A histidine sits on a helix of the target, a YCII-related domain-containing protein from Cellulomonas, at a site where helices, strands and loops meet. The binder is a nanobody of 123 residues, and both chains are numbered sequentially, not by an antibody scheme.

The target sequence is: MSTTTTWTVLLYGDEASWKALDGPALEALDASHRTFVARCAADGHEILASEQLEYAATARVVRRSAGRPAAPTDGPFAETAEQLGGFYLVRTADGVALAQLVAEVLTEDADIRPSVDHSA

The starting binder is: QVQLVESGGGLVQAGGSLRLSCAASGANAPPAAMTWFRQAPGKEREFVAAVKWFGGSTTYLPSVKGRFTISRDNAKNTVYLQMSSLKPEDTAVYYCGGRGFMGYNDEERYRYWGQGTQVTVSS

This is the structural model for those sequences.
């Protein structure tokens, strides 16, 4: 039996481009995620959780200055066009295959990393 | 395309129970979350209960917590709202809304909507 590990799929995109999507384009984007979910089930990648985050401007941001926290402020945390938009938490025996599936099916940029192994 | 169909509404006496169903069809996967809303005549639409597909977490309008239970049947791609201890103030059209996995703006927050099912609670 293959050993499974948990992987976090962090999804990034340009919020202005997301806001500009029309109805057909939004449906196509949602369809890509439905396909991803269906393929995960078929390929033995168990999705444990998923979240779509509100836009970055709704965030509370805490920064450290001289090792001390400043009072929380409004977002975004990153002052770039690409922002964290959501994630999947996935248990799988084959994280390389999972990453390949993300590349094949989804359209967002992704950072896909395994959780630290605490089994020892 | 995902289509949502509500059923199970009707006329019931105060203190009674009903179970609403929301079936999702026409898709290879369910919406990321399924939400019940209601709208009484002359009132704004209000959130009632939601369940997330992965993780299964639930959220309830405070006034219905303890009386209503949202649940899901993964095999049937169906979400239920079990309503108990019904009151005349629960009278409304109940709508099922579905969220996409990665939504994008407030206007597109719920991608899929049913046509609604009437619940009438008489005294």
């Amino acid at each position: 039996m293959s050993t499974t590990t948990t992987w976090t799929v962090l999804l990034y995109g340009d919020e202005a481009s997301w806001k500009a999507l029309d109805g057909p384009a939004l449906e196509a984007l949602d369809a890509s995620h439905r396909t991803f979910v269906a393929r995960c089930a078929a390929d033995g990648h168990e999705i444990l959780a998923s979240e779509q985050l509100e836009y970055a401007a709704t965030a509370r941001v805490v920064r450290r200055s001289a090792g001390r926290p400043a009072a929380p402020t409004d977002g975004p945390f990153a002052e770039t066009a690409e922002q964290l938009g959501g994630f999947y938490l996935v248990r799988t025996a084959d994280g390389v295959a999972l990453a390949q599936l993300v590349a094949e099916v989804l359209t967002e940029d992704a950072d896909i990393r395994p959780s630290v192994d605490h089994s020892a | 395309q995902v289509q949502l169909v509500e059923s199970g509404g009707g006329l019931v006496q105060a203190g009674g129970s009903l179970r609403l169903s929301c079936a999702a069809s026409g898709a290879n996967a369910p919406p990321a979350a399924m939400t019940w809303f209601r709208q009484a005549p002359g009132k704004e639409r209000e959130f009632v209960a939601a369940v997330k597909w992965f993780g299964g977490s639930t959220t309830y309008l405070p006034s219905v917590k303890g009386r209503f239970t949202i649940s899901r049947d993964n095999a049937k791609n169906t979400v239920y709202l079990q309503m108990s201890s019904l009151k005349p103030e629960d009278t409304a059209v109940y709508y099922c809304g579905g969220r996409g996995f990665m939504g994008y703006n407030d206007e597109e927050r719920y991608r899929y909507w049913g046509q609604g099912t009437q619940v009438t609670v008489s005294s």

Every structure and binding effect here is a computed prediction, not a laboratory measurement. At the start, the binder's F101 and M102, in the CDR3 loop, both rest against that histidine, the target's H33. Each variant is built on the working design, the best so far, and compared with it.

Is the F101P variant predicted to bind less well than the working design? Yes, far less well. F101 lies against the target's H33 and V37, and its backbone hydrogen-bonds to target D30. With proline, no reliable complex emerges. Proline lacks both the aromatic ring and a backbone NH, and either loss could matter.

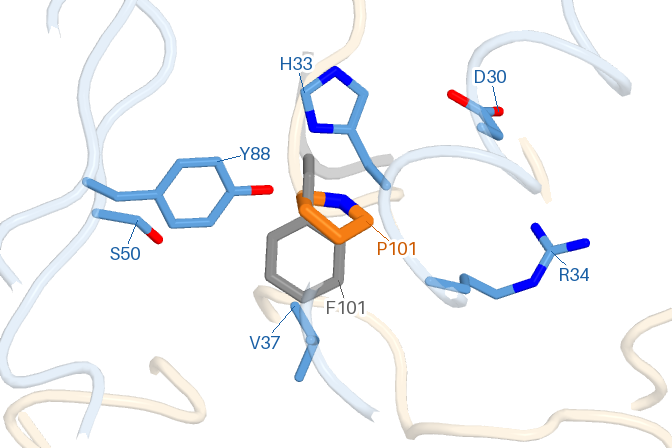
F101P near target D30, H33 and V37, with the old side chain gray, the new one orange and target residues blue. Each close-up shows one of several predicted models, with close polar atoms joined by dashes; the description keeps to bonds found in a majority of the models.

Could you tell me whether Y104R, in CDR3, is likely to hurt the interaction? No, it should help, and it joins the working design. Tyrosine touches the target's W18 and L29, with a backbone hydrogen bond to Y55. Arginine instead lies along target K19 and L26 and hydrogen-bonds to the backbone of L21. Its long chain and hydrogen-donating tip seem suited to reaching that backbone.

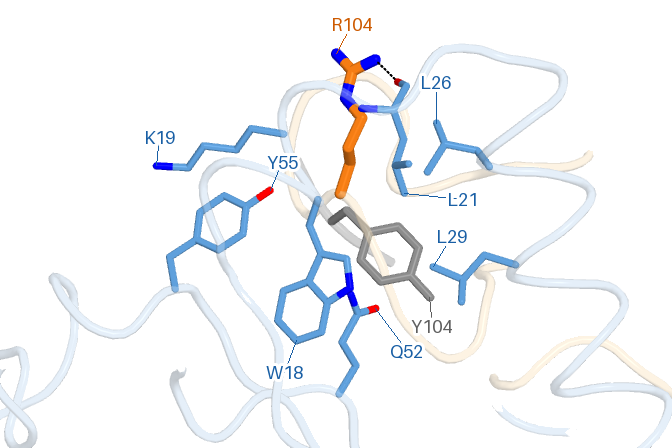
Y104R with target W18, K19, L21 and L26.

Does predicted binding rise after K52N, in CDR2? No, it stays about flat, so lysine remains. A salt bridge to the target's E51 becomes a hydrogen bond, suggesting that a neutral polar partner serves about as well as a charged one.

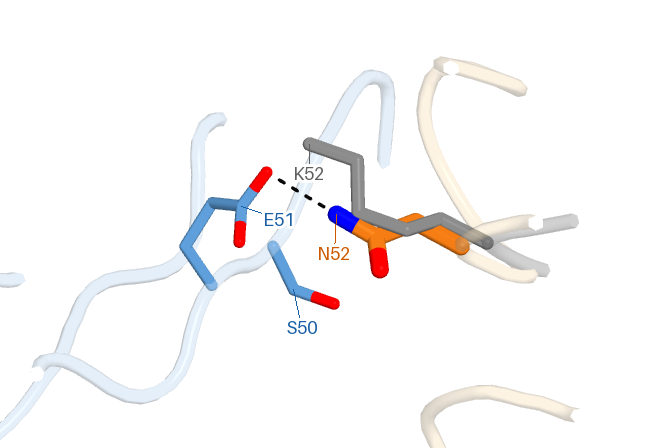
K52N beside target S50 and E51.

If E107D went into CDR3, would the modelled complex be more or less stable? More stable, and the substitution is kept. Neither acid touches the target steadily, so direct contacts do not explain the gain. The shorter side chain may reposition the loop: the binder's N105 now meets target Q52, and its R111 meets target D30.

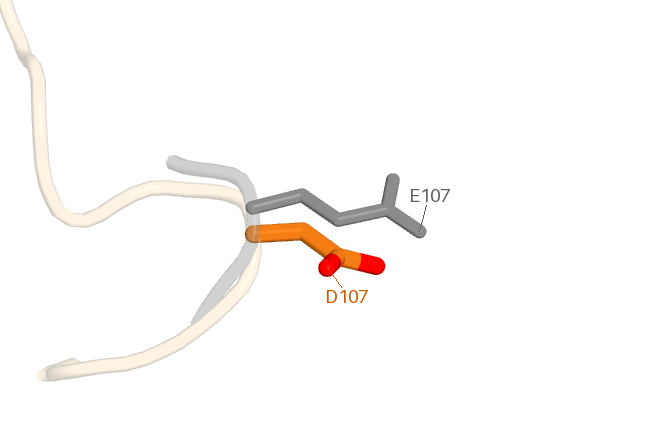
E107D, with no target residue close enough to draw.

Is it true that R104Y would impair predicted recognition of the target? True, and arginine stays. Tyrosine finds the target's W18, L29, Q52 and G85, but gives up the hydrogen bonds to the backbone of K19 and L21. Those apparently count for more than the ring's packing.

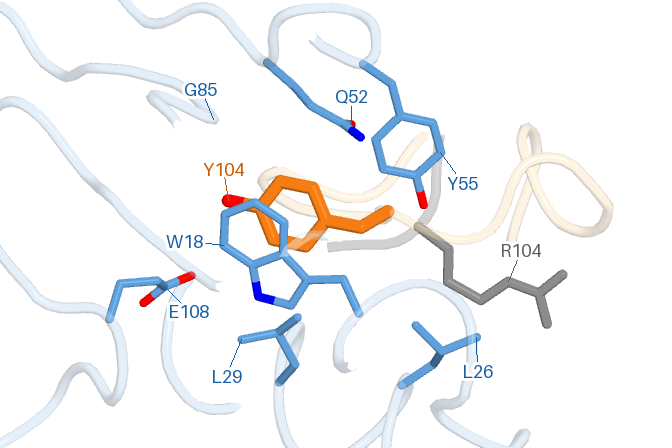
R104Y among target W18, L29, Q52 and G85.

Is the A29F+F101L variant expected to bind less well than the working design? Yes, by a wide margin. In CDR1, alanine fits against the target's R34 and V37, whereas phenylalanine only grazes R34. In CDR3, leucine keeps target H33 but loses V37 and Y88. Both positions lose packing, so neither can take the blame alone.

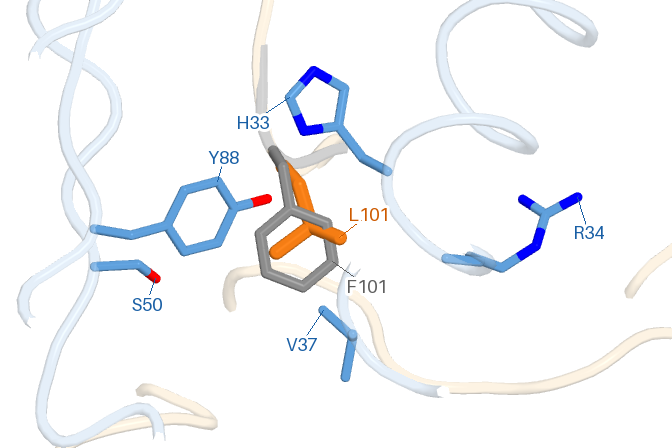
F101L with target H33, V37 and Y88.

Would you expect R109Y, in CDR3, to hurt the interaction? Yes, it likely does. The salt bridge to the target's E54 becomes a hydrogen bond, and the binder's R104 loses its bond to the backbone of target L21. The bulky ring may unsettle the loop, so lost charge need not be the cause.

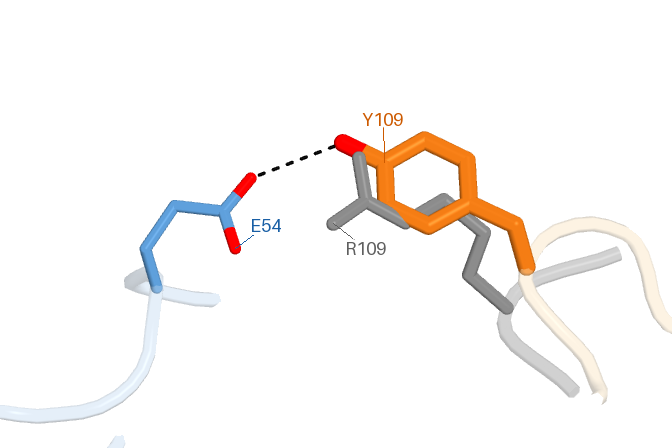
R109Y beside target E54.

Can you determine whether computed binding rises after R104M? It falls sharply. Methionine lies against the target's E54 and Y55, leaving K19 and L21. It is long and flexible like arginine, but has no side-chain hydrogen donor, which suggests that length alone is not enough.

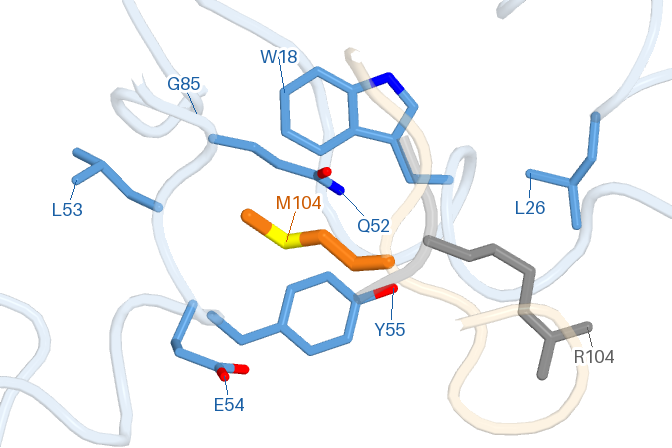
R104M with target W18, L26, E54 and Y55.

With R104T+D106W in CDR3, would the predicted complex be more or less stable? Much less stable. Threonine makes no lasting contact, while tryptophan adds the target's W18 and L26 to the Y55 contact that aspartate had. Losing arginine's reach is a plausible cause, though the paired substitutions cannot be separated.

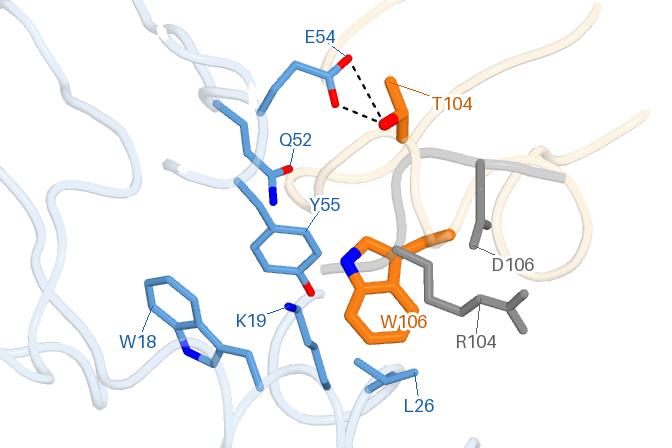
R104T+D106W near target W18, K19, L26 and Y55, with the old binder laid onto the new pose.

Y112W, at the end of CDR3, would impair recognition: true or not? Not true; predicted recognition improves, and tryptophan is carried forward. Tyrosine hydrogen-bonds to the target's E27, D30 and R34, while tryptophan simply rests on D30, and the binder's F101 gains target S50. The contacts do not readily explain this; a broader ring may seat the loop better.

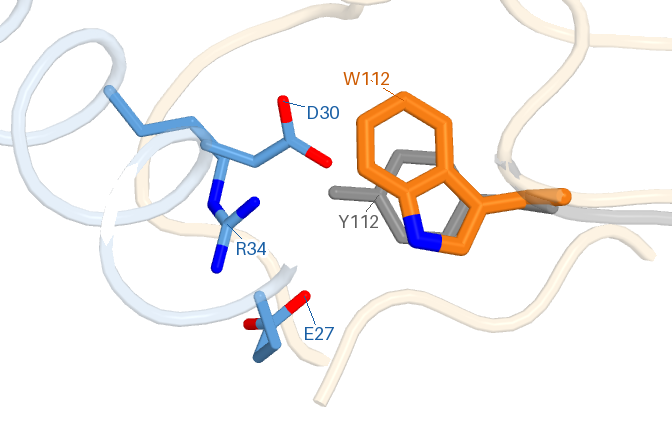
Y112W beside target E27, D30 and R34.

With W112 in place, does the R104Y variant bind less well in the model than the working design? Yes, far less well. Tyrosine has only a backbone hydrogen bond to the target's Y55, in place of arginine's hold on K19, L21 and L26. The preference for arginine survives the changed background.

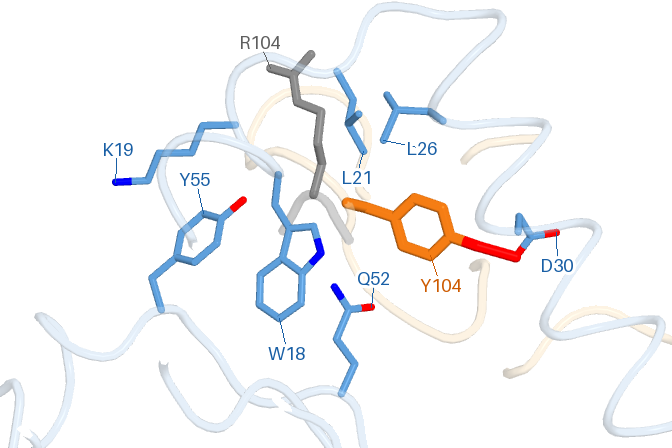
R104Y with target K19, L21, L26 and Y55.

Could you say whether F54S, in CDR2, is likely to hurt the interaction? Yes, it likely hurts a great deal. Phenylalanine covers a hydrophobic patch formed by the target's V37, I47 and A49. Serine keeps A49 and hydrogen-bonds to S50, apparently poor compensation for uncovering the rest.

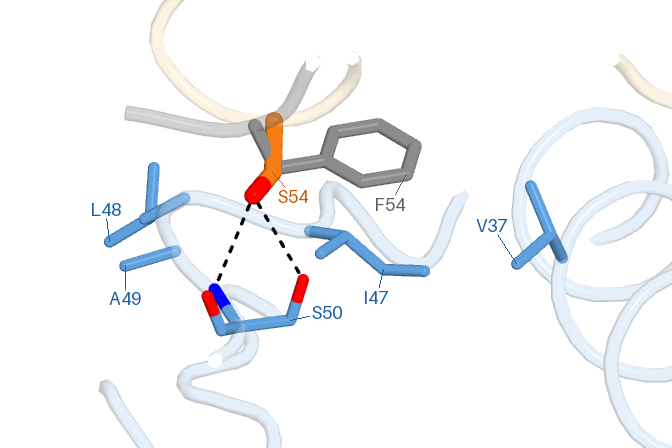
F54S over target V37, I47, A49 and S50.

Does modelled binding rise after R99L+F101G, both in CDR3? No, it drops steeply, and the binder finds no dependable placement. R99 only brushes the target's Q52, whereas F101 contacts its H33, V37, S50 and Y88. Removing the ring is the likelier culprit, although R99L is not tested alone.

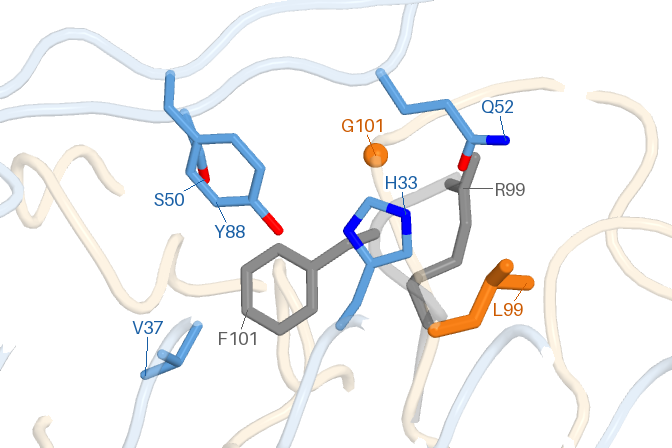
R99L+F101G near target H33, V37, Q52 and Y88, with the variant laid onto the earlier design's pose.

If N105Y+R111F went into CDR3, would the computed complex be more or less stable? Far less stable. N105 hydrogen-bonds to the target's E54 and the backbone of L53, and R111 forms a salt bridge with target D30. Both rings still touch the target, but those bonds vanish. These acidic surroundings seem to prefer polar partners, though each substitution's share is unknown.

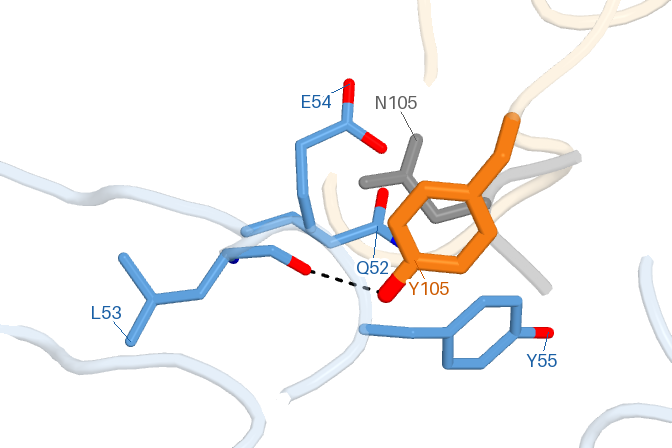
N105Y beside target Q52, L53, E54 and Y55.

Is it true that F101I would impair recognition? True, and the predicted loss is large. Isoleucine retains the target's H33 and Y88 but misses V37 and S50. Hydrophobicity alone seems insufficient where a flat ring spans helix and strand.

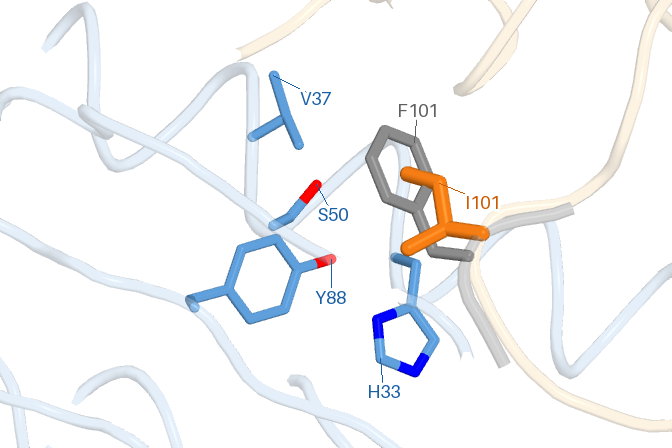
F101I among target H33, V37, S50 and Y88.

Is the R111G variant predicted to bind less well than the working design? Yes, much less well. Arginine lies across the target's L26 and pairs with its D30, while glycine makes no stable contact. Lost packing, lost charge and a looser backbone could all contribute.

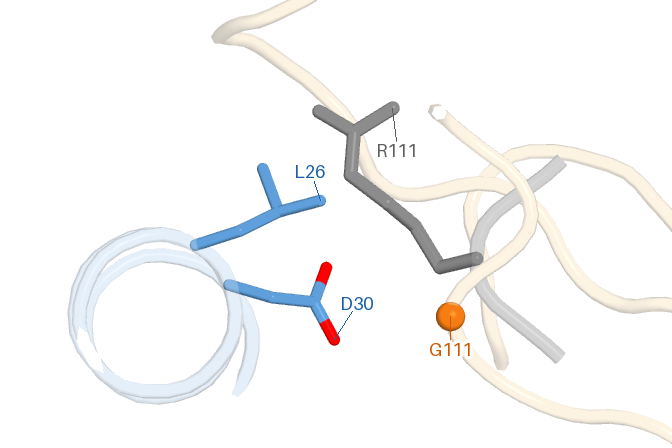
R111G near target L26 and D30.

Would you expect G55S+R109N to hurt the interaction? No, it should actually help, and both substitutions are kept. In CDR2, serine rests on the target's A49, replacing glycine's backbone hydrogen bond with L48. In CDR3, asparagine trades the salt bridge with target E54 for contact with L26 and a hydrogen bond to Q52. Neither earns the credit alone, but that salt bridge appears dispensable.

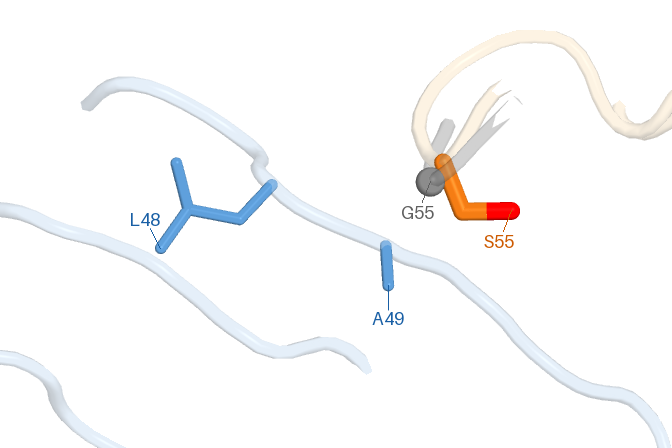
G55S beside target L48 and A49.

The best design overall carries G55S+Y104R+E107D+R109N+Y112W. It is predicted to bind far better than the start, with a confidently modelled interface.

Its sequence is: QVQLVESGGGLVQAGGSLRLSCAASGANAPPAAMTWFRQAPGKEREFVAAVKWFSGSTTYLPSVKGRFTISRDNAKNTVYLQMSSLKPEDTAVYYCGGRGFMGRNDDENYRWWGQGTQVTVSS

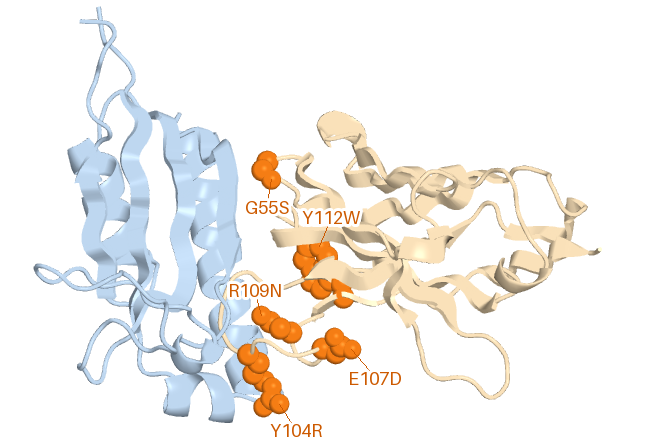
The final complex, with the target pale blue, the binder pale orange and side chains that differ from the start as orange spheres.

For this target, the predictions favor a binder with phenylalanine at 101, against the target's H33, V37 and Y88, and another at 54, over its V37, I47 and A49. The binder's M102 also sits at the core, against target L11 and H33, though it is never varied. Around this center they favor arginine at 104, reaching the backbone of target K19 and L21, and arginine at 111, near acidic E27 and D30. Tryptophan is preferred at 112 and aspartate at 107, while 52 accepts lysine or asparagine. Serine at 55 with asparagine at 109 is supported only as a pair, and keeping A29 and N105 rests on paired substitutions too.

The predictions disfavor shrinking either phenylalanine, replacing either of those arginines, and placing tyrosine at 109. New hydrophobic contact appears to be a poor trade when it costs the hydrogen bonds that anchor CDR3 to the target's backbone.